Student: The target is phosphoheptose isomerase from a Phycisphaerae bacterium: MTALIKNVQLALGNGHMILTCGNGGSAAEALHLSEELIGRYRSSRAPLKSICLCADTTALTCIANDFGFDHIYSRQVEALASKGDQLIVLSTSGNSPNILRALEVARARGAGTIGLLGADGGKARALCDLSIVVSGVDGAAVQEIHQMIIHILCESLEPA

The starting binder is: GFKVTYKGITYDEENLDDDEREEVLELALKAISELLFPDLDPERFFDIEKFLELLKEAGATIEIDDKDGNEFVLEASN

Folding the sequences together gives this model.
Amino acid sequence: MTALIKNVQLALGNGHMILTCGNGGSAAEALHLSEELIGRYRSSRAPLKSICLCADTTALTCIANDFGFDHIYSRQVEALASKGDQLIVLSTSGNSPNILRALEVARARGAGTIGLLGADGGKARALCDLSIVVSGVDGAAVQEIHQMIIHILCESLEPA
Amino acid sequence: GFKVTYKGITYDEENLDDDEREEVLELALKAISELLFPDLDPERFFDIEKFLELLKEAGATIEIDDKDGNEFVLEASN
């Protein structure tokens, strides 16, 4: 059994990268998670290896124009992810095609997959090595709960 | 109330007295800590207890699955 923190700690401890992505409000949460790793959460610890696939708007528009919106994250995963990396997706539906494509490519490249999901987890649930599905509430509340999980993860990475 | 399923066993708050209810809450906190946040000192991270209370207030359900088929389910209602 693999916990969220263990997966992230193992990847970072072995020199691997945490890739993040999401859509809309979940893209903002993905950006926040990656910046907490590269920057800091509380202490002035050494930076942790992370990149958010939502951050480069020129890559997003280029890929959407030339290859389709479904591929905006998966093409970046194809270029950037290596075996042992972890892709963390945030999706309130679990059914966004660009999220599903990213998960498929991450798995094909030997990266681990973690989903912070809503609703019934959608199709993304089956593509995740670890899924955390929040249901019974609307999408805004799902995102609030996902933000709390992000902060607990960041707190766990702080030095004792 | 809430209902916790962990390692195949379901605990339902509605069928418990106050002492049993406290034991189930401790089990839920322990299960969440083991699945999501292992090695966290509960006294350093009161956020887990606040997380459980917010789930209960919202009436949210959280399901945690890994690729080995292990799962934790917390079903909350107010």

Tutor: All structures and binding outcomes here are computed predictions, not measurements.

Student: The first trial changes binder leucine 36 to lysine. It packs against target Ile132 and forms a backbone hydrogen bond with Ile5. Keep or toss?

Tutor: Toss; predicted binding worsens. No reliable bound arrangement emerges, probably because a charge suits this greasy patch poorly.

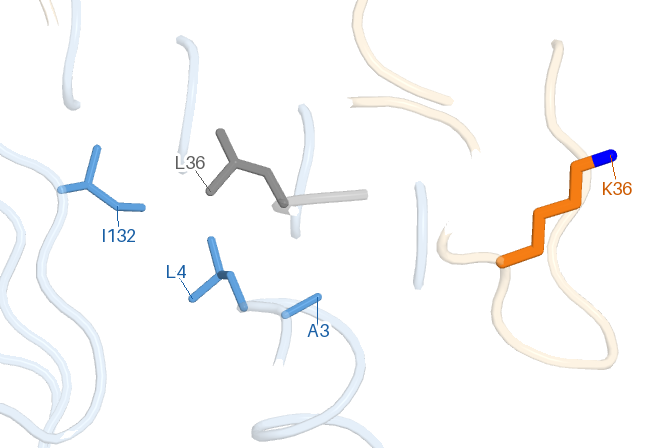
Leucine 36 to lysine, overlaid on the parent's pose near target Leu4 and Ile132, with the old side chain gray, the new orange and target residues blue. Here and below, any dashes link polar atoms that lie close in one sampled model; the description keeps to bonds found in a majority of the models.

Student: Next come proline 38 to lysine, isoleucine 64 to leucine, aspartate 65 to arginine and asparagine 70 to lysine. On the target, Pro38 contacts Ala3, Ile5 and Lys6, Ile64 contacts Ile132, Asp65 salt-bridges Arg125, and Asn70 grazes Met1. How does this fare?

Tutor: Worse in the prediction, with no dependable placement. New positive charges near target Lys6 and Arg125 may be repelled, though no substitution is isolated.

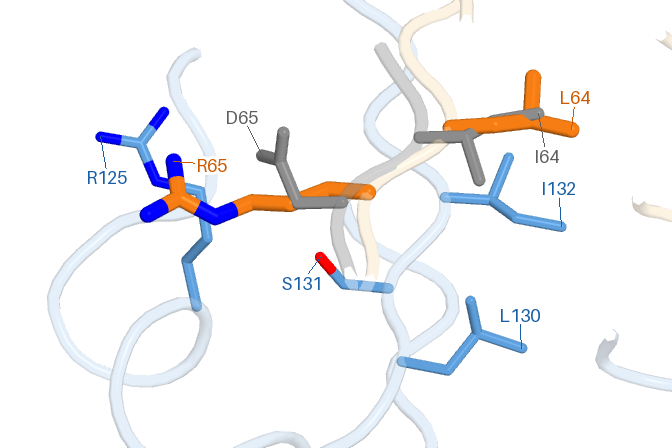
Aspartate 65 to arginine and isoleucine 64 to leucine, with target Arg125 and Ile132.

Student: Take alanine 58 to lysine with lysine 67 to aspartate. Ala58 brushes target Val137; Lys67 lies against target Asp129, bonded backbone to backbone. Which way does binding move?

Tutor: Upward, as modelled, making this the parent sequence. Lys58 salt-bridges target Glu144, while Asp67 keeps the backbone bond despite facing a like charge. The bridge may help, but neither substitution earns sole credit.

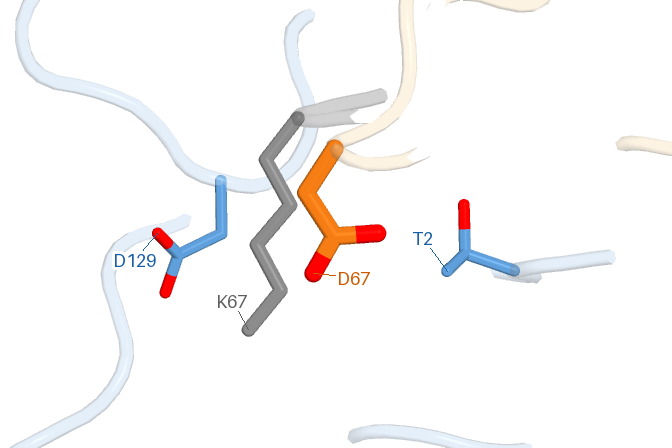
Lysine 67 to aspartate, with target Thr2 and Asp129.

Student: Does isoleucine 62 to leucine improve complementarity? That strand residue packs against target Ile132.

Tutor: Yes, predicted binding improves, and we keep it. Leu62 only skims target Ile132, Val133 and Val134, but binder Leu36 and Phe37 gain target Leu4, and Phe37 also reaches Leu153. Moving the side chain's branch may let the surrounding surfaces settle together.

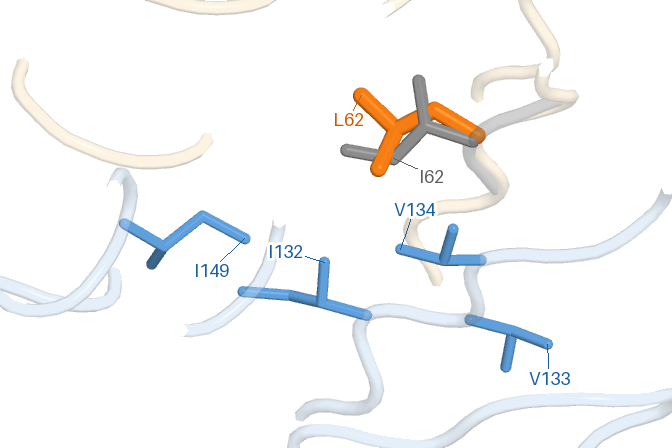
Isoleucine 62 to leucine, with target Ile132, Val133 and Val134.

Student: Any benefit from leucine 54 to valine, in the second helix against target Ile145 and Met148?

Tutor: No predicted benefit or harm, so Leu54 stays. Valine holds only Met148, and binder Ile48 loses target Ile152, so a little of this packing seems dispensable.

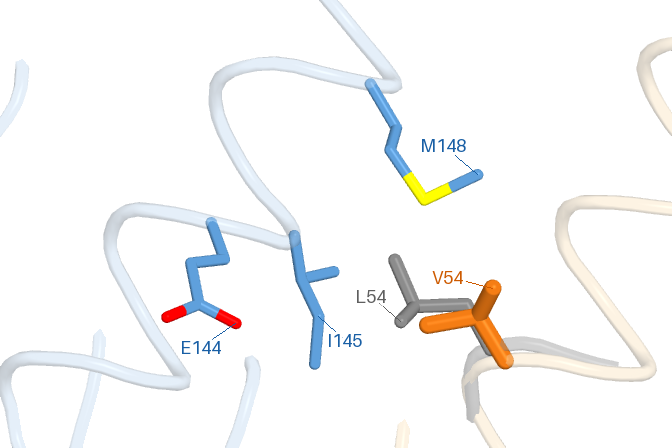
Leucine 54 to valine, with target Ile145 and Met148.

Student: Assume lysine 58 to alanine and aspartate 65 to glutamate. These residues salt-bridge target Glu144 and Arg125, respectively. Does binding drop?

Tutor: No, it's predicted to stay level, and the parent stands. Glu65 preserves its bridge while Ala58 merely brushes target Val137, suggesting the Glu144 bridge is optional.

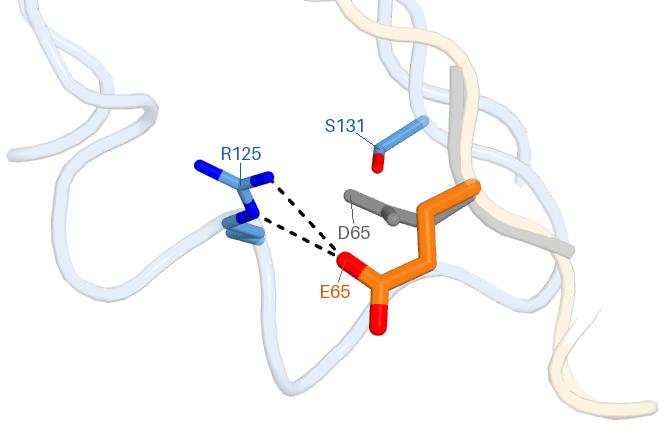
Aspartate 65 to glutamate, with target Arg125 and Ser131.

Student: Lysine 50 to aspartate and alanine 60 to proline: keep or toss? Lys50 grazes target Met148, and Ala60 rests on target Val137.

Tutor: Toss; predicted binding worsens sharply, leaving no trustworthy complex. Proline lacks a backbone amide hydrogen and could distort the strand that pairs with the target, though Asp50 may share the blame.

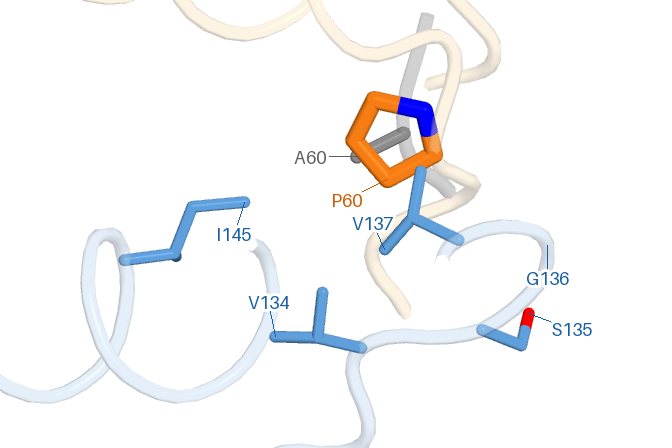
Alanine 60 to proline, with target Ser135 and Val137.

Student: How does aspartate 66 to asparagine fare? The aspartate lightly touches target Thr2, Asp129 and Leu130.

Tutor: Better in the prediction, so it joins the parent sequence. Asn66 packs against Thr2 and hydrogen-bonds to its backbone, although binder Ile64 loses target Ile132. The amide can donate a bond that aspartate cannot, which likely helps.

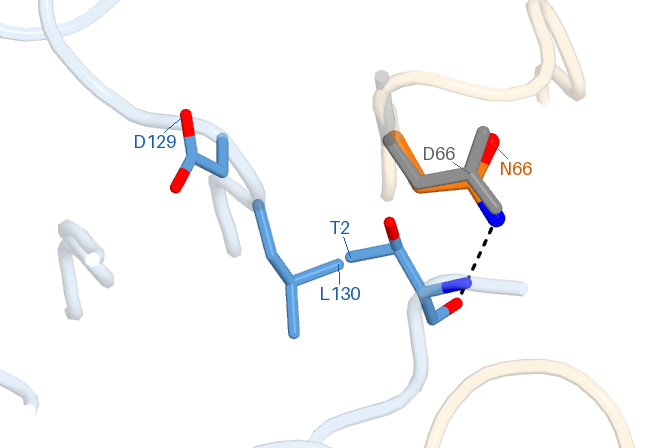
Aspartate 66 to asparagine, with target Thr2, Asp129 and Leu130.

Student: Which direction for aspartate 67 to glutamate, in the loop backbone-bonded to target Asp129?

Tutor: No predicted change, so Asp67 remains. The backbone bond, packing and like-charge proximity all persist, so length seems unimportant here.

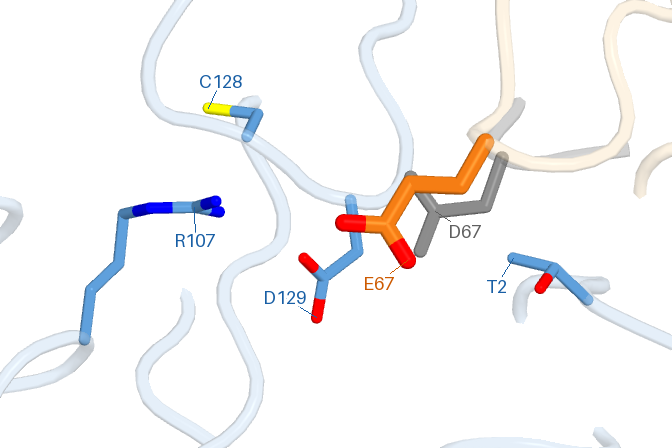
Aspartate 67 to glutamate, with target Asp129.

Student: Consider leucine 36 to valine, phenylalanine 37 to glutamate, phenylalanine 51 to leucine and alanine 60 to valine. On the target, Leu36 contacts Leu4 and Ile132; Phe37, Leu4, Ile5, Ile152 and Leu153; Phe51, Ile145, Met148, Ile149 and Ile152; and Ala60, Val137. Is the fit improved?

Tutor: No, predicted binding is far worse, without a credible docked structure. Burying Glu37 among hydrophobic residues is a plausible cause, but the effects cannot be separated.

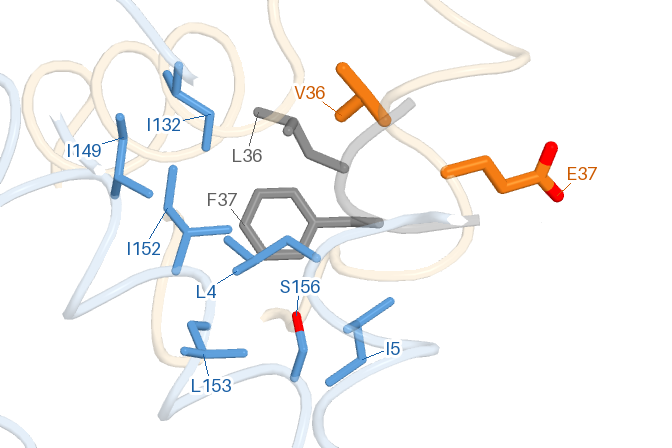
Leucine 36 to valine and phenylalanine 37 to glutamate, overlaid on the parent's pose near target Leu4, Ile5, Ile132 and Ile152.

Student: Any benefit from leucine 29 to alanine with aspartate 65 to glutamate? Leu29 has no lasting target contact; Asp65 bridges target Arg125.

Tutor: Yes, a predicted benefit, and both carry forward. Ala29 makes no steady contact, and Glu65 retains the bridge. Binder Lys58 gains packing with target Ala141 and Glu144, and Asn66 with target Leu130. The substituted residues' own contacts don't explain the gain.

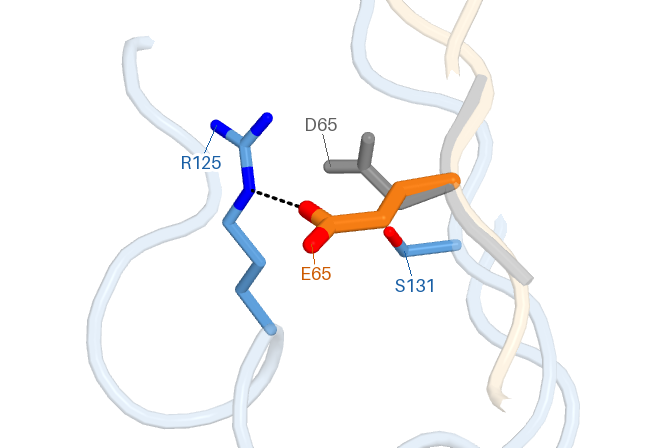
Aspartate 65 to glutamate, with target Arg125 and Ser131.

Student: Suppose glutamate 63 to glutamine and glutamate 65 to phenylalanine. Both glutamates salt-bridge target Arg125. Does binding drop?

Tutor: Yes, it's predicted to drop, so we discard them. The strand's backbone bonds survive and Phe65 packs against target Arg125 and Val133, but both bridges vanish, as does binder Asn66's bond to target Thr2. Arg125 seems to want an acidic partner.

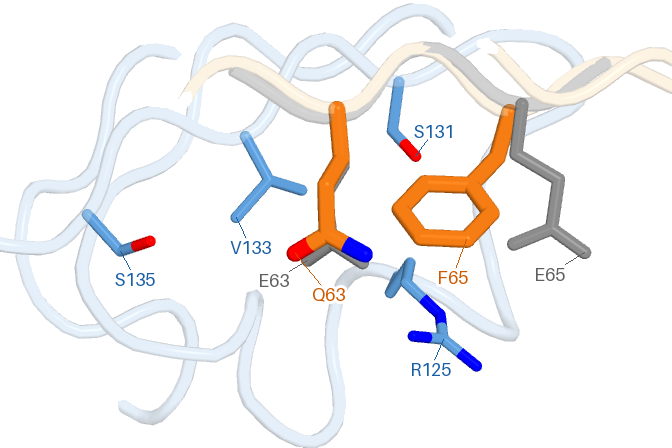
Glutamate 65 to phenylalanine and glutamate 63 to glutamine, with target Arg125 and Val133.

Student: Now leucine 40 to isoleucine, aspartate 47 to leucine, phenylalanine 51 to leucine and glutamate 63 to threonine. On the target, Leu40 grazes Ser156, Asp47 contacts Ile152, Phe51 spans Ile145 to Ile152, and Glu63 bridges Arg125. Keep or toss?

Tutor: Keep all four; predicted binding improves. Ile40 still grazes Ser156, Leu47 covers Ile152 and Glu155, and Leu51 gives up only Ile145. Thr63 loses the bridge but keeps its backbone bond to Val133. Binder Arg44 gains bonds to the backbone of target Glu158 and Pro159. Leucine plausibly suits Ile152 better than aspartate does, though credit is shared.

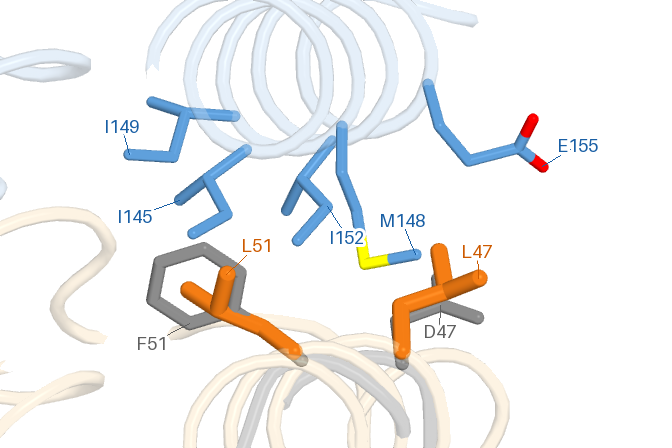
Phenylalanine 51 to leucine and aspartate 47 to leucine, with target Met148, Ile149, Ile152 and Glu155.

Student: How about leucine 36 to isoleucine, leucine 47 to glycine, lysine 58 to arginine and aspartate 68 to glutamate? On the target, Leu36 contacts Leu4, Leu130 and Ile132, Leu47 covers Ile152 and Glu155, Lys58 bridges Glu144, and Asp68 bonds to Thr2's backbone.

Tutor: It's predicted to fare far worse, so none stays. Ile36 touches only target Ile5 and loses its backbone bonds, while Gly47 offers almost no packing. Arg58 keeps the bridge, and Glu68 shifts to target Met1. The losses at 36 and 47 look likeliest to matter.

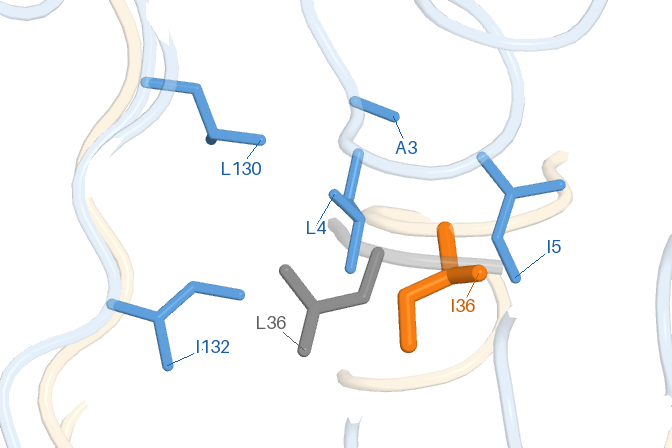
Leucine 36 to isoleucine, with target Leu4, Ile5, Leu130 and Ile132.

Student: Which direction for proline 38 to glutamate with arginine 44 to lysine? Pro38 nestles against target Met1, Ala3, Ile5 and Lys6; Arg44 bridges target Glu155 and bonds to the backbone there and at Glu158 and Pro159.

Tutor: Downward, as modelled; the parent holds. Glu38 retains only Lys6, and Lys44 only Glu155, without the bridge. Binder Asp39 also loses its bridge to Lys6. Either substitution could be responsible.

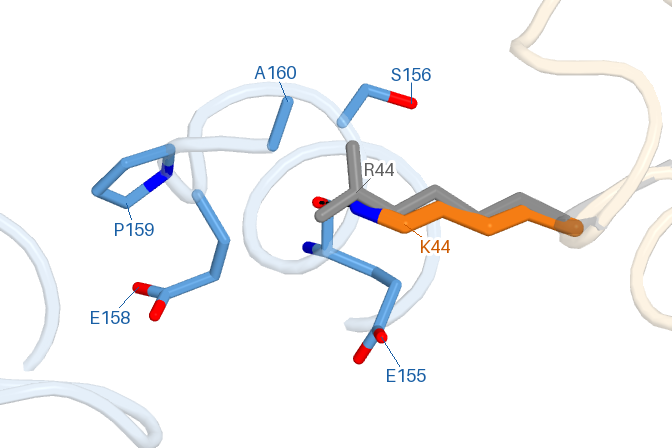
Arginine 44 to lysine, with target Glu155, Glu158 and Pro159.

Student: Does aspartate 41 to glutamate with arginine 44 to lysine improve the fit? Asp41 skims target Ala160, and Arg44 holds the target's tail.

Tutor: No, predicted binding is unchanged, and neither is adopted. Glu41 still skims Ala160; Lys44 bridges Glu155 but releases Glu158 and Pro159. Lysine seems tolerable, pointing suspicion at Glu38 in the previous trial.

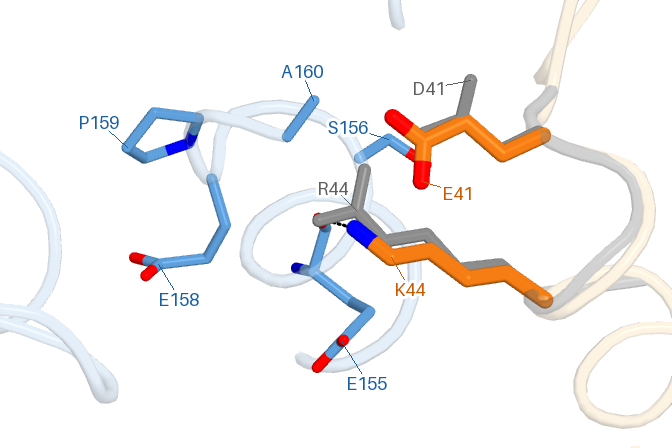
Arginine 44 to lysine and aspartate 41 to glutamate, with target Glu155, Glu158 and Ala160.

Student: Any benefit from lysine 58 to valine, where the lysine bridges target Glu144?

Tutor: Neither benefit nor harm is predicted, so Lys58 stays. Valine packs against target Val137 instead, again suggesting the bridge is dispensable.

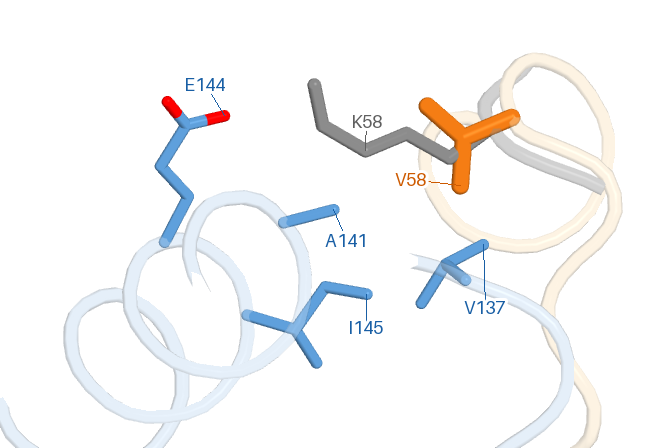
Lysine 58 to valine, with target Val137 and Glu144.

Student: Assume proline 38 to glutamate and asparagine 70 to glutamate. Pro38 sits against the target's N-terminal residues; Asn70 has no stable contact. Does binding drop?

Tutor: Yes, it's predicted to drop, and we reject the pair. Glu70 makes no lasting contact. Glu38 bridges target Lys6, and binder Glu71 bridges target Arg125, but Asp39's bridge goes and Leu36 and Phe37 each lose some packing. Proline's compact ring may organize this loop, though it is never replaced alone.

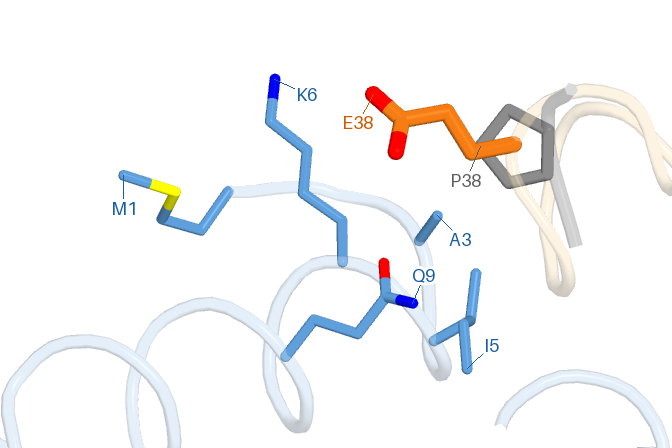
Proline 38 to glutamate, with target Met1, Ala3, Ile5 and Lys6.

Student: Which design is best overall?

Tutor: The one from the thirteenth trial, predicted to bind far better than the start, with a confidently modelled interface: GFKVTYKGITYDEENLDDDEREEVLELAAKAISELLFPDIDPERFFLIEKLLELLKEKGATLTIENDDGNEFVLEASN

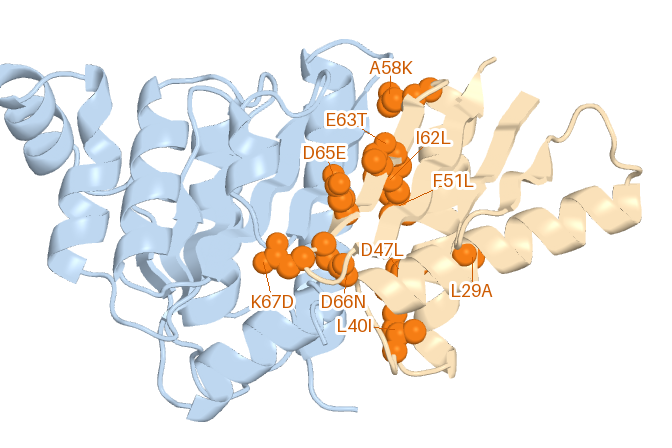
The final complex, target pale blue and binder pale orange, with side chains that differ from the start as orange spheres.

Student: What does this target want from a binder?

Tutor: The predictions favor hydrophobic packing flanked by strand pairing. Binder Leu36, Phe37 and Pro38 cover the target's N-terminus and nearby hydrophobic residues. Nonpolar side chains at binder 47, 48, 51, 54 and 55 line the target helix from Ile145 to Ile152. Binder 61, 63, 65 and 67 pair through their backbones with target Ser135, Val133, Ser131 and Asp129.

They also favor leucine at binder 62, asparagine at 66 for target Thr2, an acid at 65 for target Arg125, and a positive residue at 44 for target Glu155. Position 58 is permissive. Avoid lysine at 36 and, on the weaker evidence of combined substitutions, valine or isoleucine there, charge at 37 or 38, glycine at 47, proline at 60, and leaving target Arg125 without an acidic partner.